Design review of a helical minibinder for an antirepressor protein

The site on this target, an antirepressor protein C-terminal domain-containing protein from Gammaproteobacteria, posed a problem of mixed chemistry. Nonpolar side chains on a loop and neighbouring helices lay among arginines, so a binder had to cover greasy surface while accommodating positive charges that are costly to bury.

Target sequence: MNAPQRPQPPRVLGQRYTLQEAAALLGTGRNTLCKRLRELGMLDASNVATRPHTSTGRLVVELKAYENPGLGAERPYGKTLVTERGLLYIANRLNIRIQREAANDG

Starting binder, 78 residues: MSLEEMLRIVEEMEAEVFKKIRELEKIYKELQKSPEDTKKLQEEVQRMAYELVLIDFKLDNIKQELKKKIKEEKGEKQ

Predicted structure:
């Protein structure tokens, strides 16, 4: 007789996702996801993750620099990434099931 | 105990939960680098981290409710 195998634990540690990738995992579009995240206070008006959610490690802001040789200074902009636990948090707040089978295998 | 004191305690508990999750993430990354077969250990670390995430969901809800009640209490004092 076989002992029942434990199911794989939900993934909360691992890679980071772009907002487009996170939207696909949640079965929605990027613009729709961003709108909902702004409504939740997770993104600001510029779609940059807010401090309560970066400090928790749910979201990460990757600073990008413009390559403008005439300006003499870098002008950073924030690109929001969603962590594995951030994805789970968003799914929980929006009552959505994460669709990992398709996204994980590409 | 005031609502503000309760909020501070919940925020401190949440900070400890995040700290524990980050420590588990360090362990997870080291297990992934190991030349040994660590799949079962990786799964156990994921399970522990998942349980902490669930605790944080509950703390986050309590935090939001406390913030709402603090705001109502200040408005009521007019």
């Amino acid at each position: 007789m076989n002992a029942p195998q434990r199911p794989q634990p939900p993934r909360v540690l691992g890679q980071r996702y772009t907002l487009q990738e996170a939207a696909a995992l949640l079965g929605t579009g990027r613009n729709t996801l961003c709108k909902r995240l702004r409504e939740l206070g997770m993104l600001d008006a510029s779609n940059v993750a807010t401090r309560p959610h970066t400090s928790t490690g749910r979201l990460v802001v990757e600073l990008k620099a413009y390559e403008n040789p005439g300006l003499g200074a870098e002008r950073p902009y924030g690109k929001t990434l969603v962590t594995e636990r951030g994805l789970l948090y968003i799914a929980n707040r929006l009552n959505i099931r994460i669709q990992r089978e398709a996204a994980n295998d590409g | 105990m005031s609502l503000e004191e309760m909020l501070r305690i919940v925020e401190e508990m949440e900070a400890e939960v995040f700290k524990k999750i980050r420590e588990l993430e360090k362990i997870y990354k080291e297990l992934q680098k190991s030349p040994e077969d660590t799949k079962k250990l990786q799964e156990e670390v994921q399970r522990m981290a998942y349980e902490l995430v669930l605790i944080d969901f509950k703390l986050d809800n309590i935090k939001q409710e406390l913030k709402k009640k603090i705001k109502e209490e200040k408005g009521e004092k007019q």

The binder met the site with two helices. All structures and all verdicts on binding here came from computed predictions of the interface, not from measurements. Each mutant was made from the running best, initially the starting binder, and compared with it.

Mutant 1. E25W and E43F replaced two binder glutamates. Glu25, on helix 1, had rested against target Leu13 and formed a salt bridge with target Arg85, while Glu43, on helix 2, had grazed target Gln8 and Pro9. The pair was expected to reduce affinity greatly and was dropped. No reliable binding pose emerged. Loss of the salt bridge was a plausible cause, although neither substitution was tested alone.

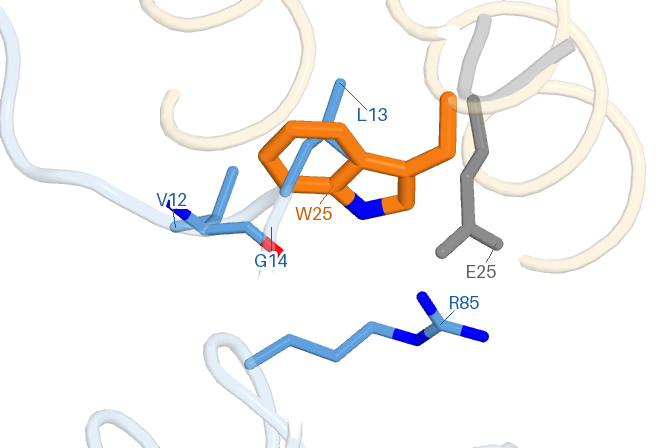
E25W is overlaid on the earlier pose, with the old side chain in gray, the new one in orange, and target Val12, Leu13, Gly14 and Arg85 in blue. Each close-up shows one of several predicted models, with close polar atoms joined by dashes; a bond that most other predictions lack is treated as absent in the text.

Mutant 2. K71R exchanged a helix 2 lysine that had no persistent contact with the target. Predicted affinity was essentially unchanged, and the starting binder remained the running best. The arginine kept the charge and likewise found no partner. Elsewhere, binder Arg22 gained a hydrogen bond to the backbone of target Ser55, and binder Val53 met target Arg85, without evident benefit.

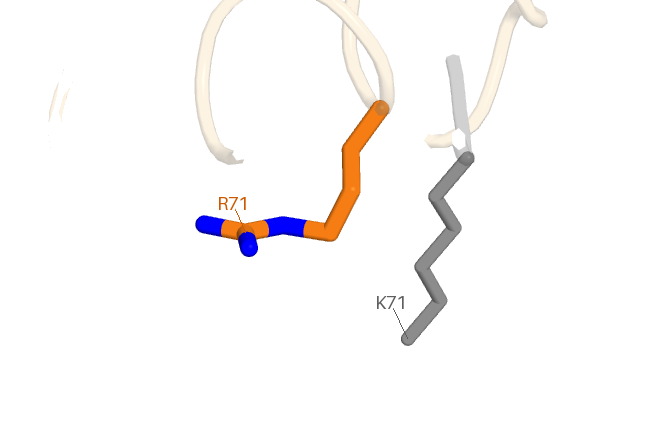
K71R is shown with no target residue near enough to be drawn.

Mutant 3. V53I lengthened a helix 2 side chain that had sat against target Val12. This was expected to reduce affinity, so valine stayed. The mutant could not be placed on the target with confidence. Because isoleucine is also nonpolar and branched, the result suggested little room for an extra carbon.

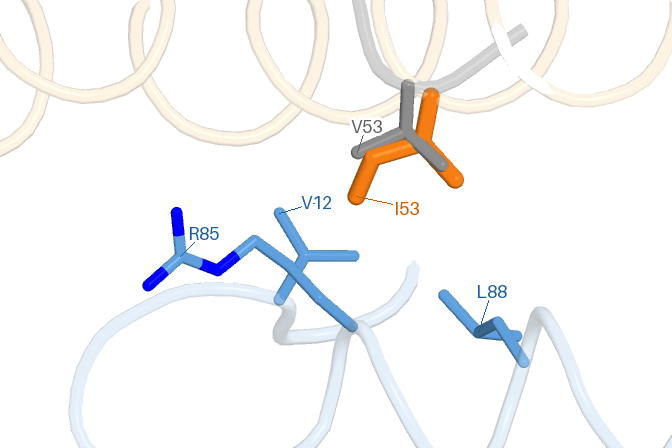
V53I is shown beside target Val12, Arg85 and Leu88.

Mutant 4. E14Q neutralized a helix 1 glutamate that had paired with target Arg58, and Q46S shortened a helix 2 glutamine. That glutamine had lain along target Pro9, Arg11 and Leu13 and hydrogen-bonded to the backbone of Val12 and Leu13. A large reduction in affinity was predicted, and both substitutions were discarded. The resulting pose was uncertain. Serine was probably too short to reach the loop backbone, though the lost charge could also have contributed.

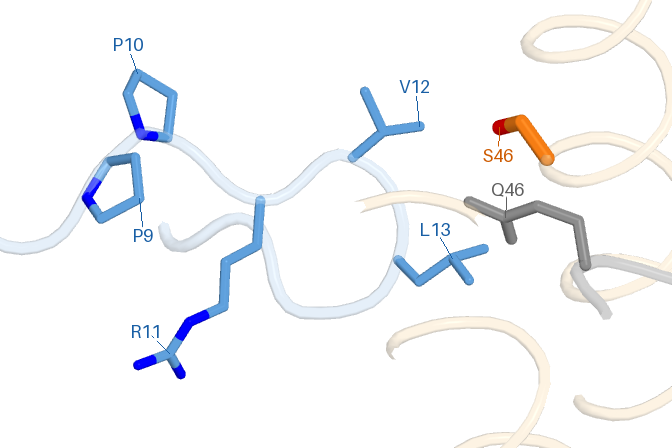
Q46S is shown along the target loop from Pro9 to Leu13.

Mutant 5. Q46W and Y50L changed the same loop-binding glutamine and, a turn along helix 2, a tyrosine that had contacted target Pro10, Val12 and Leu88. Together they were expected to reduce affinity sharply, leaving the running best as it was. There was no trustworthy pose to inspect. Tryptophan cannot reproduce an amide's hydrogen bonding, and leucine offers less surface than tyrosine, so either might have loosened the hold on the loop.

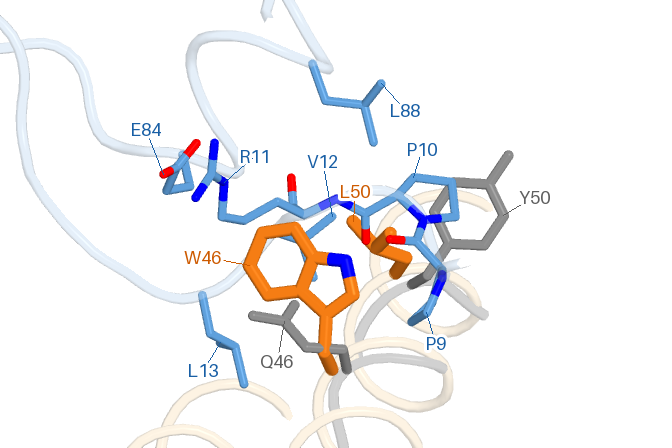
Q46W and Y50L are overlaid on the earlier pose, near target Pro9 to Leu13, Glu84 and Leu88.

Mutant 6. F57L removed an aromatic ring on helix 2 that had leaned on target Leu88, Tyr89 and Asn92. The substitution was expected to enhance affinity, and this mutant became the running best. Leucine kept the same partners, while binder Val53 gained contact with target Arg85 and Leu88, and binder Asn61 hydrogen-bonded to target Asn92. Binder Glu44 and Arg47 lost their links to target Arg6, and Arg47 also released the backbone of target Pro7. The smaller side chain may have let helix 2 settle more snugly against the target helix.

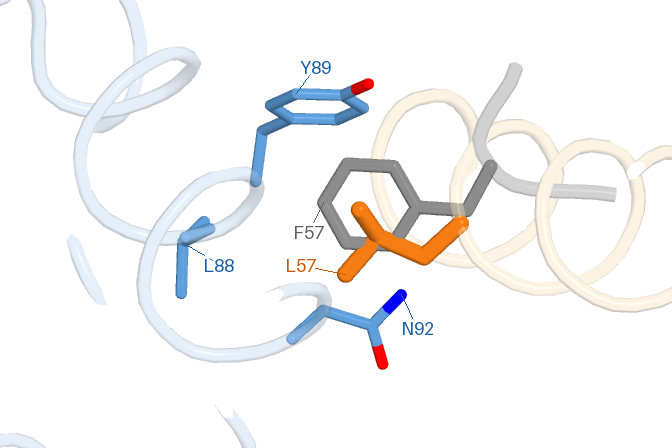
F57L is shown facing target Leu88, Tyr89 and Asn92.

Mutant 7. Q46V and Y50R altered binder Gln46, still bonded to the target loop backbone, and binder Tyr50, which now lay against target Pro9, Pro10, Val12 and Leu88. Expected affinity was greatly reduced, and the pair was not kept. No dependable pose was found. Valine has no side-chain hydrogen bonding, and arginine brought charge to a nonpolar patch, so either could have been responsible.

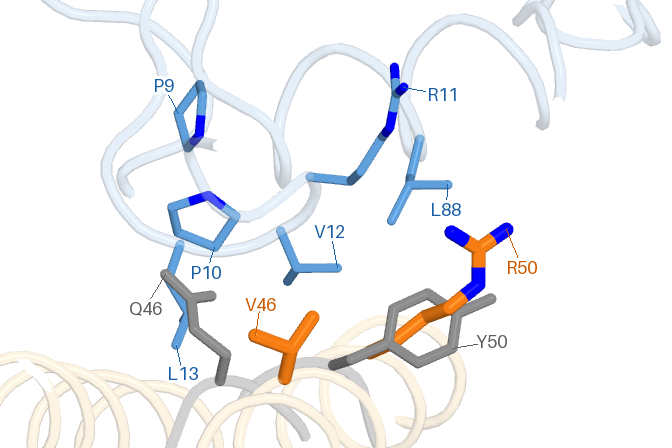
Y50R and Q46V are shown with target Pro9 to Leu13 and Leu88.

Mutant 8. E14L and F18V both fell on helix 1, where Glu14 had formed a salt bridge with target Arg58 and Phe18 had touched target Thr56 and Arg58. The combination was expected to enhance affinity and was carried forward. Leu14 made no lasting contact, Val18 retained Thr56, and target Arg58 gained a salt bridge with binder Asp60. Binder Arg47 lost contact with target Pro9. Removing the ring may have freed Arg58 to change partners, but the credit could not be divided. That Glu14 was dispensable here pointed to Q46S as the likelier problem in mutant 4.

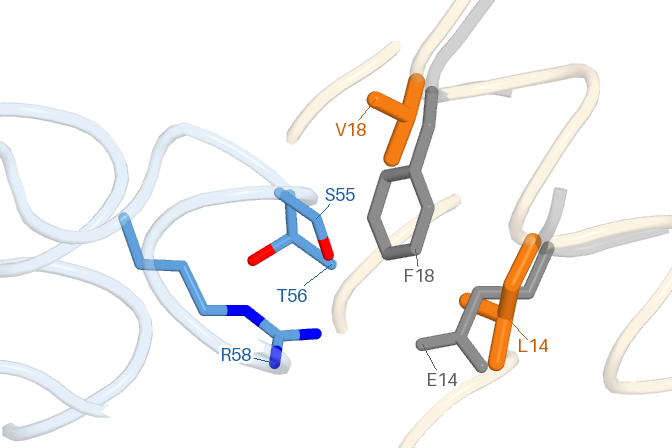
F18V and E14L are shown near target Ser55, Thr56 and Arg58.

Mutant 9. V18Y put an aromatic ring where the binder's valine had met target Thr56. The prediction was for reduced affinity, and valine was retained. Tyrosine kept that contact and hydrogen-bonded to target Arg58, but binder Arg22 lost its bond to the backbone of target Ser55. Bulk here seemed to cost more than the new bond returned.

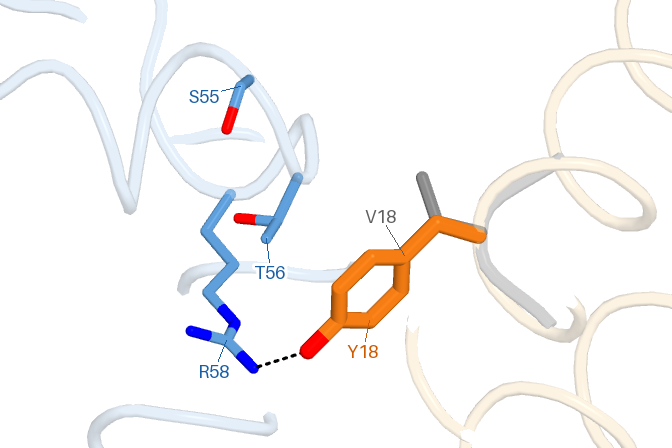
V18Y is shown beside target Ser55, Thr56 and Arg58.

Mutant 10. L57Q placed an amide where the binder's leucine had nestled among target Leu88, Tyr89 and Asn92. It was expected to reduce affinity severely and was set aside. Glutamine touched Leu88 and bonded to its backbone but no longer engaged Tyr89 or Asn92, and binder Gln64 lost target Arg93. A hydrogen bond was apparently a poor exchange for nonpolar coverage.

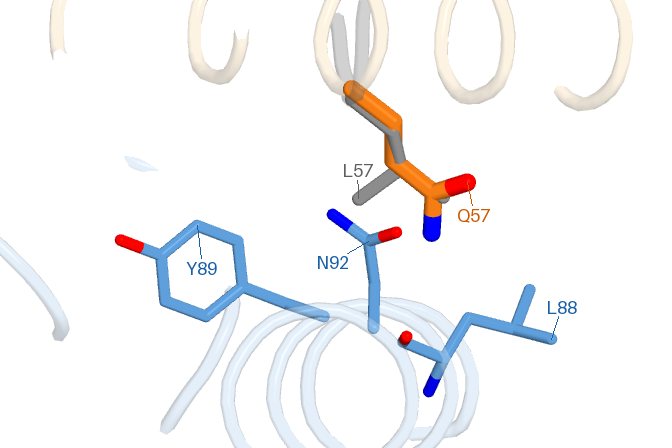
L57Q is shown with target Leu88, Tyr89 and Asn92.

Mutant 11. R22N replaced the helix 1 arginine bonded to the backbone of target Ser55, and Q42E changed a helix 2 glutamine with no regular partner. Enhanced affinity was predicted, so both entered the running best. Asn22 hydrogen-bonded to target Arg85, which lost its contact with binder Val53, and Glu42 stayed unengaged. The new bond may have helped, as may a more negative binder facing an arginine-rich site; the two effects were not separated.

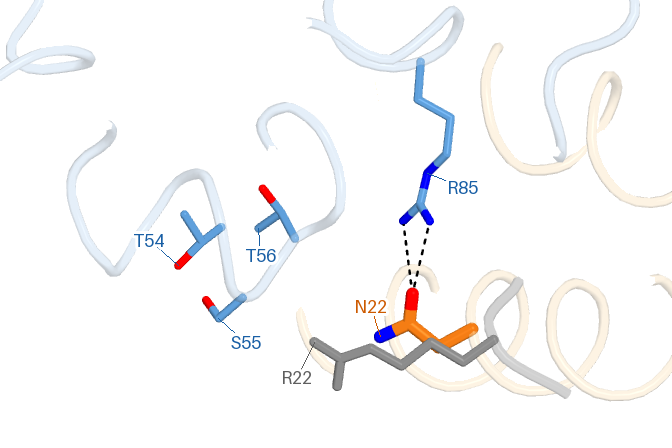
R22N is shown near target Thr54, Ser55, Thr56 and Arg85.

Mutant 12. A49M and D56Y enlarged two helix 2 residues: Ala49 had abutted target Leu13, and Asp56 had formed a salt bridge with target Arg58. This mutant was expected to reduce affinity by a wide margin and went no further. Its placement on the target was unresolved. Crowding at Leu13, loss of the charge pair, or both could have explained it.

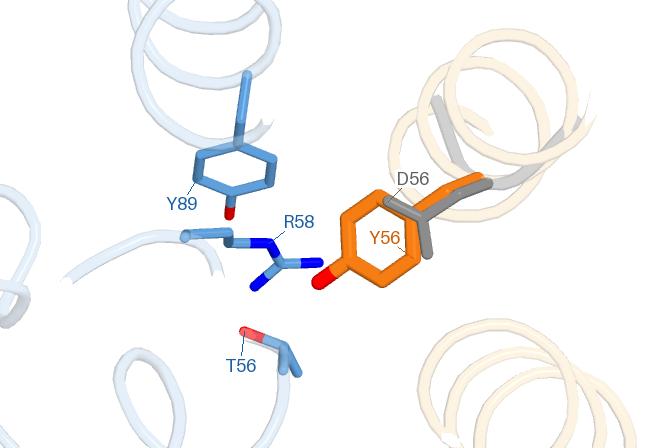
D56Y is overlaid on the earlier pose, beside target Thr56, Arg58 and Tyr89.

Mutant 13. V45A trimmed a helix 2 valine that had only brushed target Leu13. Affinity was expected to hold roughly level, and the running best kept valine. Alanine made similarly faint contact, suggesting a position on the rim of the interface.

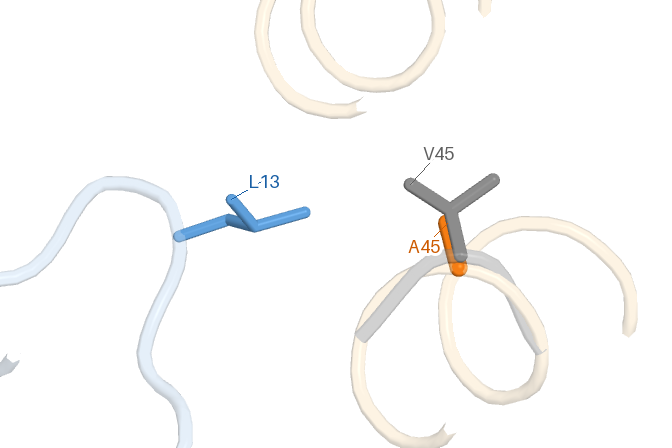
V45A is shown next to target Leu13.

Mutant 14. K33A removed a helix 1 lysine that had no consistent target contact. No appreciable change in affinity was predicted, and it was not adopted. Alanine was equally unengaged, which probably explained the result, although binder Tyr28 gained a hydrogen bond to target Arg11.

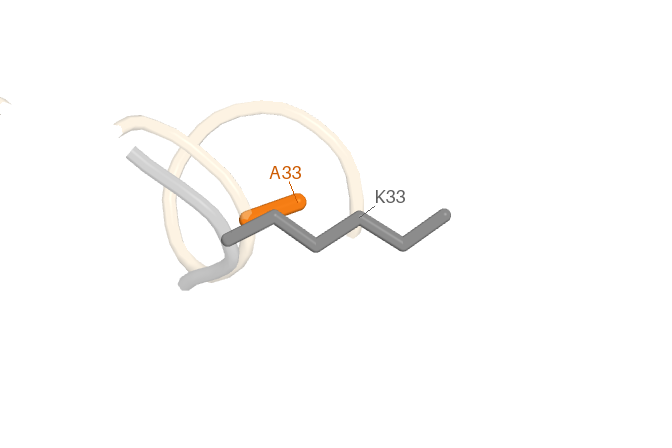
K33A is shown without target residues, none being close enough to draw.

Mutant 15. V18A shortened the helix 1 valine against target Thr56, while E44I replaced a helix 2 glutamate that by now had no stable partner. The pair left expected affinity about the same and was not carried forward. Ala18 only skimmed target Thr56 and Arg85, and Ile44 found no partner. Avoiding bulk at position 18 appeared to matter more than close contact there.

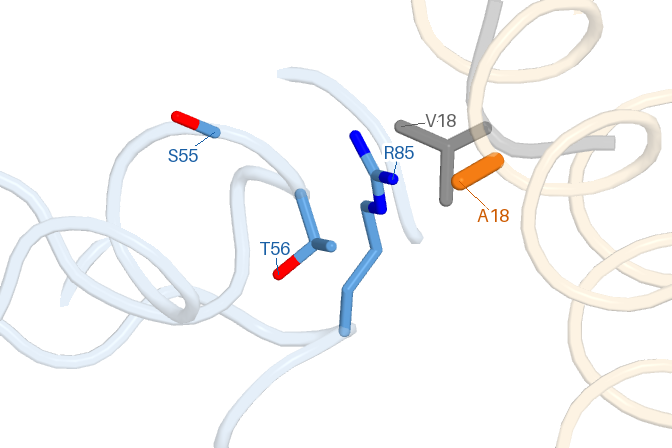
V18A is shown with target Ser55, Thr56 and Arg85.

Mutant 16. I21D introduced a carboxylate on helix 1 where isoleucine had lain against target Arg85. It was expected to reduce affinity greatly, and isoleucine stayed. Asp21 kept the contact and formed a salt bridge with Arg85, but binder Asn22 and Glu25 lost their bonds to that arginine. New contacts from binder Tyr28, Glu42 and Ala49 to target Gly14, Arg11 and Val12, respectively, did not compensate. Aspartate probably displaced existing partners while giving up nonpolar cover.

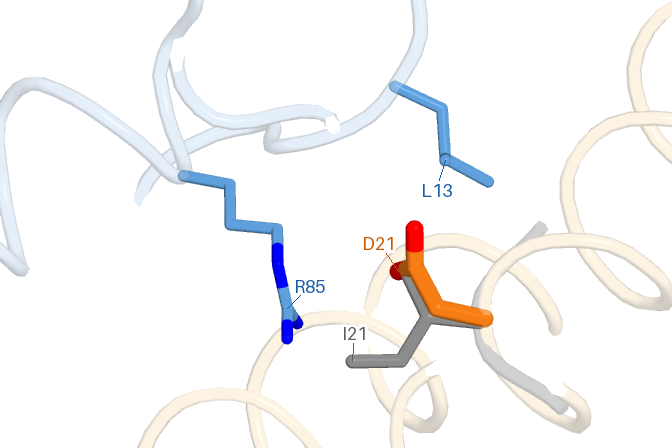
I21D is shown beside target Leu13 and Arg85.

The best design overall was mutant 11, which carried E14L, F18V, R22N, Q42E and F57L. Together these were expected to enhance affinity greatly over the start.

Final sequence: MSLEEMLRIVEEMLAEVVKKINELEKIYKELQKSPEDTKKLEEEVQRMAYELVLIDLKLDNIKQELKKKIKEEKGEKQ

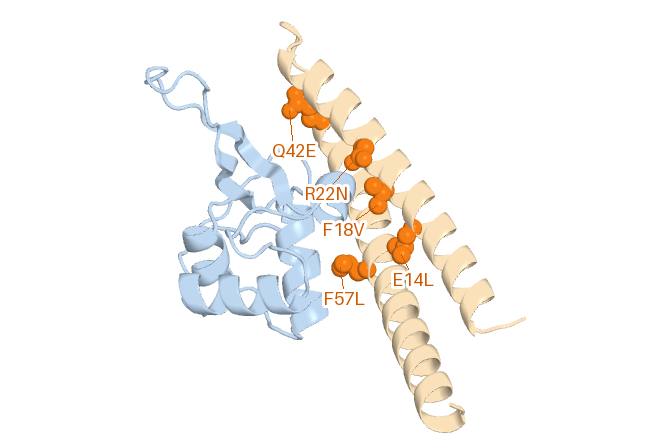
The final complex is shown with the target in pale blue, the binder in pale orange, and side chains that differ from the start as orange spheres.

Along the target loop, the predictions favored a binder with Gln46 bonding to the backbone of target Val12 and Leu13, an aromatic Tyr50 over target Pro10 and Val12, and compact Ala49 and Val53 alongside. Of these binder positions, only 53 was tested alone. Against target Leu88, Tyr89 and Asn92, they favored a medium-sized nonpolar residue at binder position 57, with leucine ahead of both phenylalanine and glutamine.

Around target Arg85, the favored binder combined nonpolar Ile21 with polar Asn22 and acidic Glu25. Near target Thr56 and Arg58, it had a small residue at 18 and acidic Asp56. The evidence for positions 22, 25 and 56 came only from paired substitutions, while the changes tried at 33, 45 and 71 mattered little. The predictions argued against aromatic bulk at 18, a larger residue at 53, disturbing the loop-binding pair at 46 and 50, and trading nonpolar contact at 21 or 57 for a salt bridge or hydrogen bond.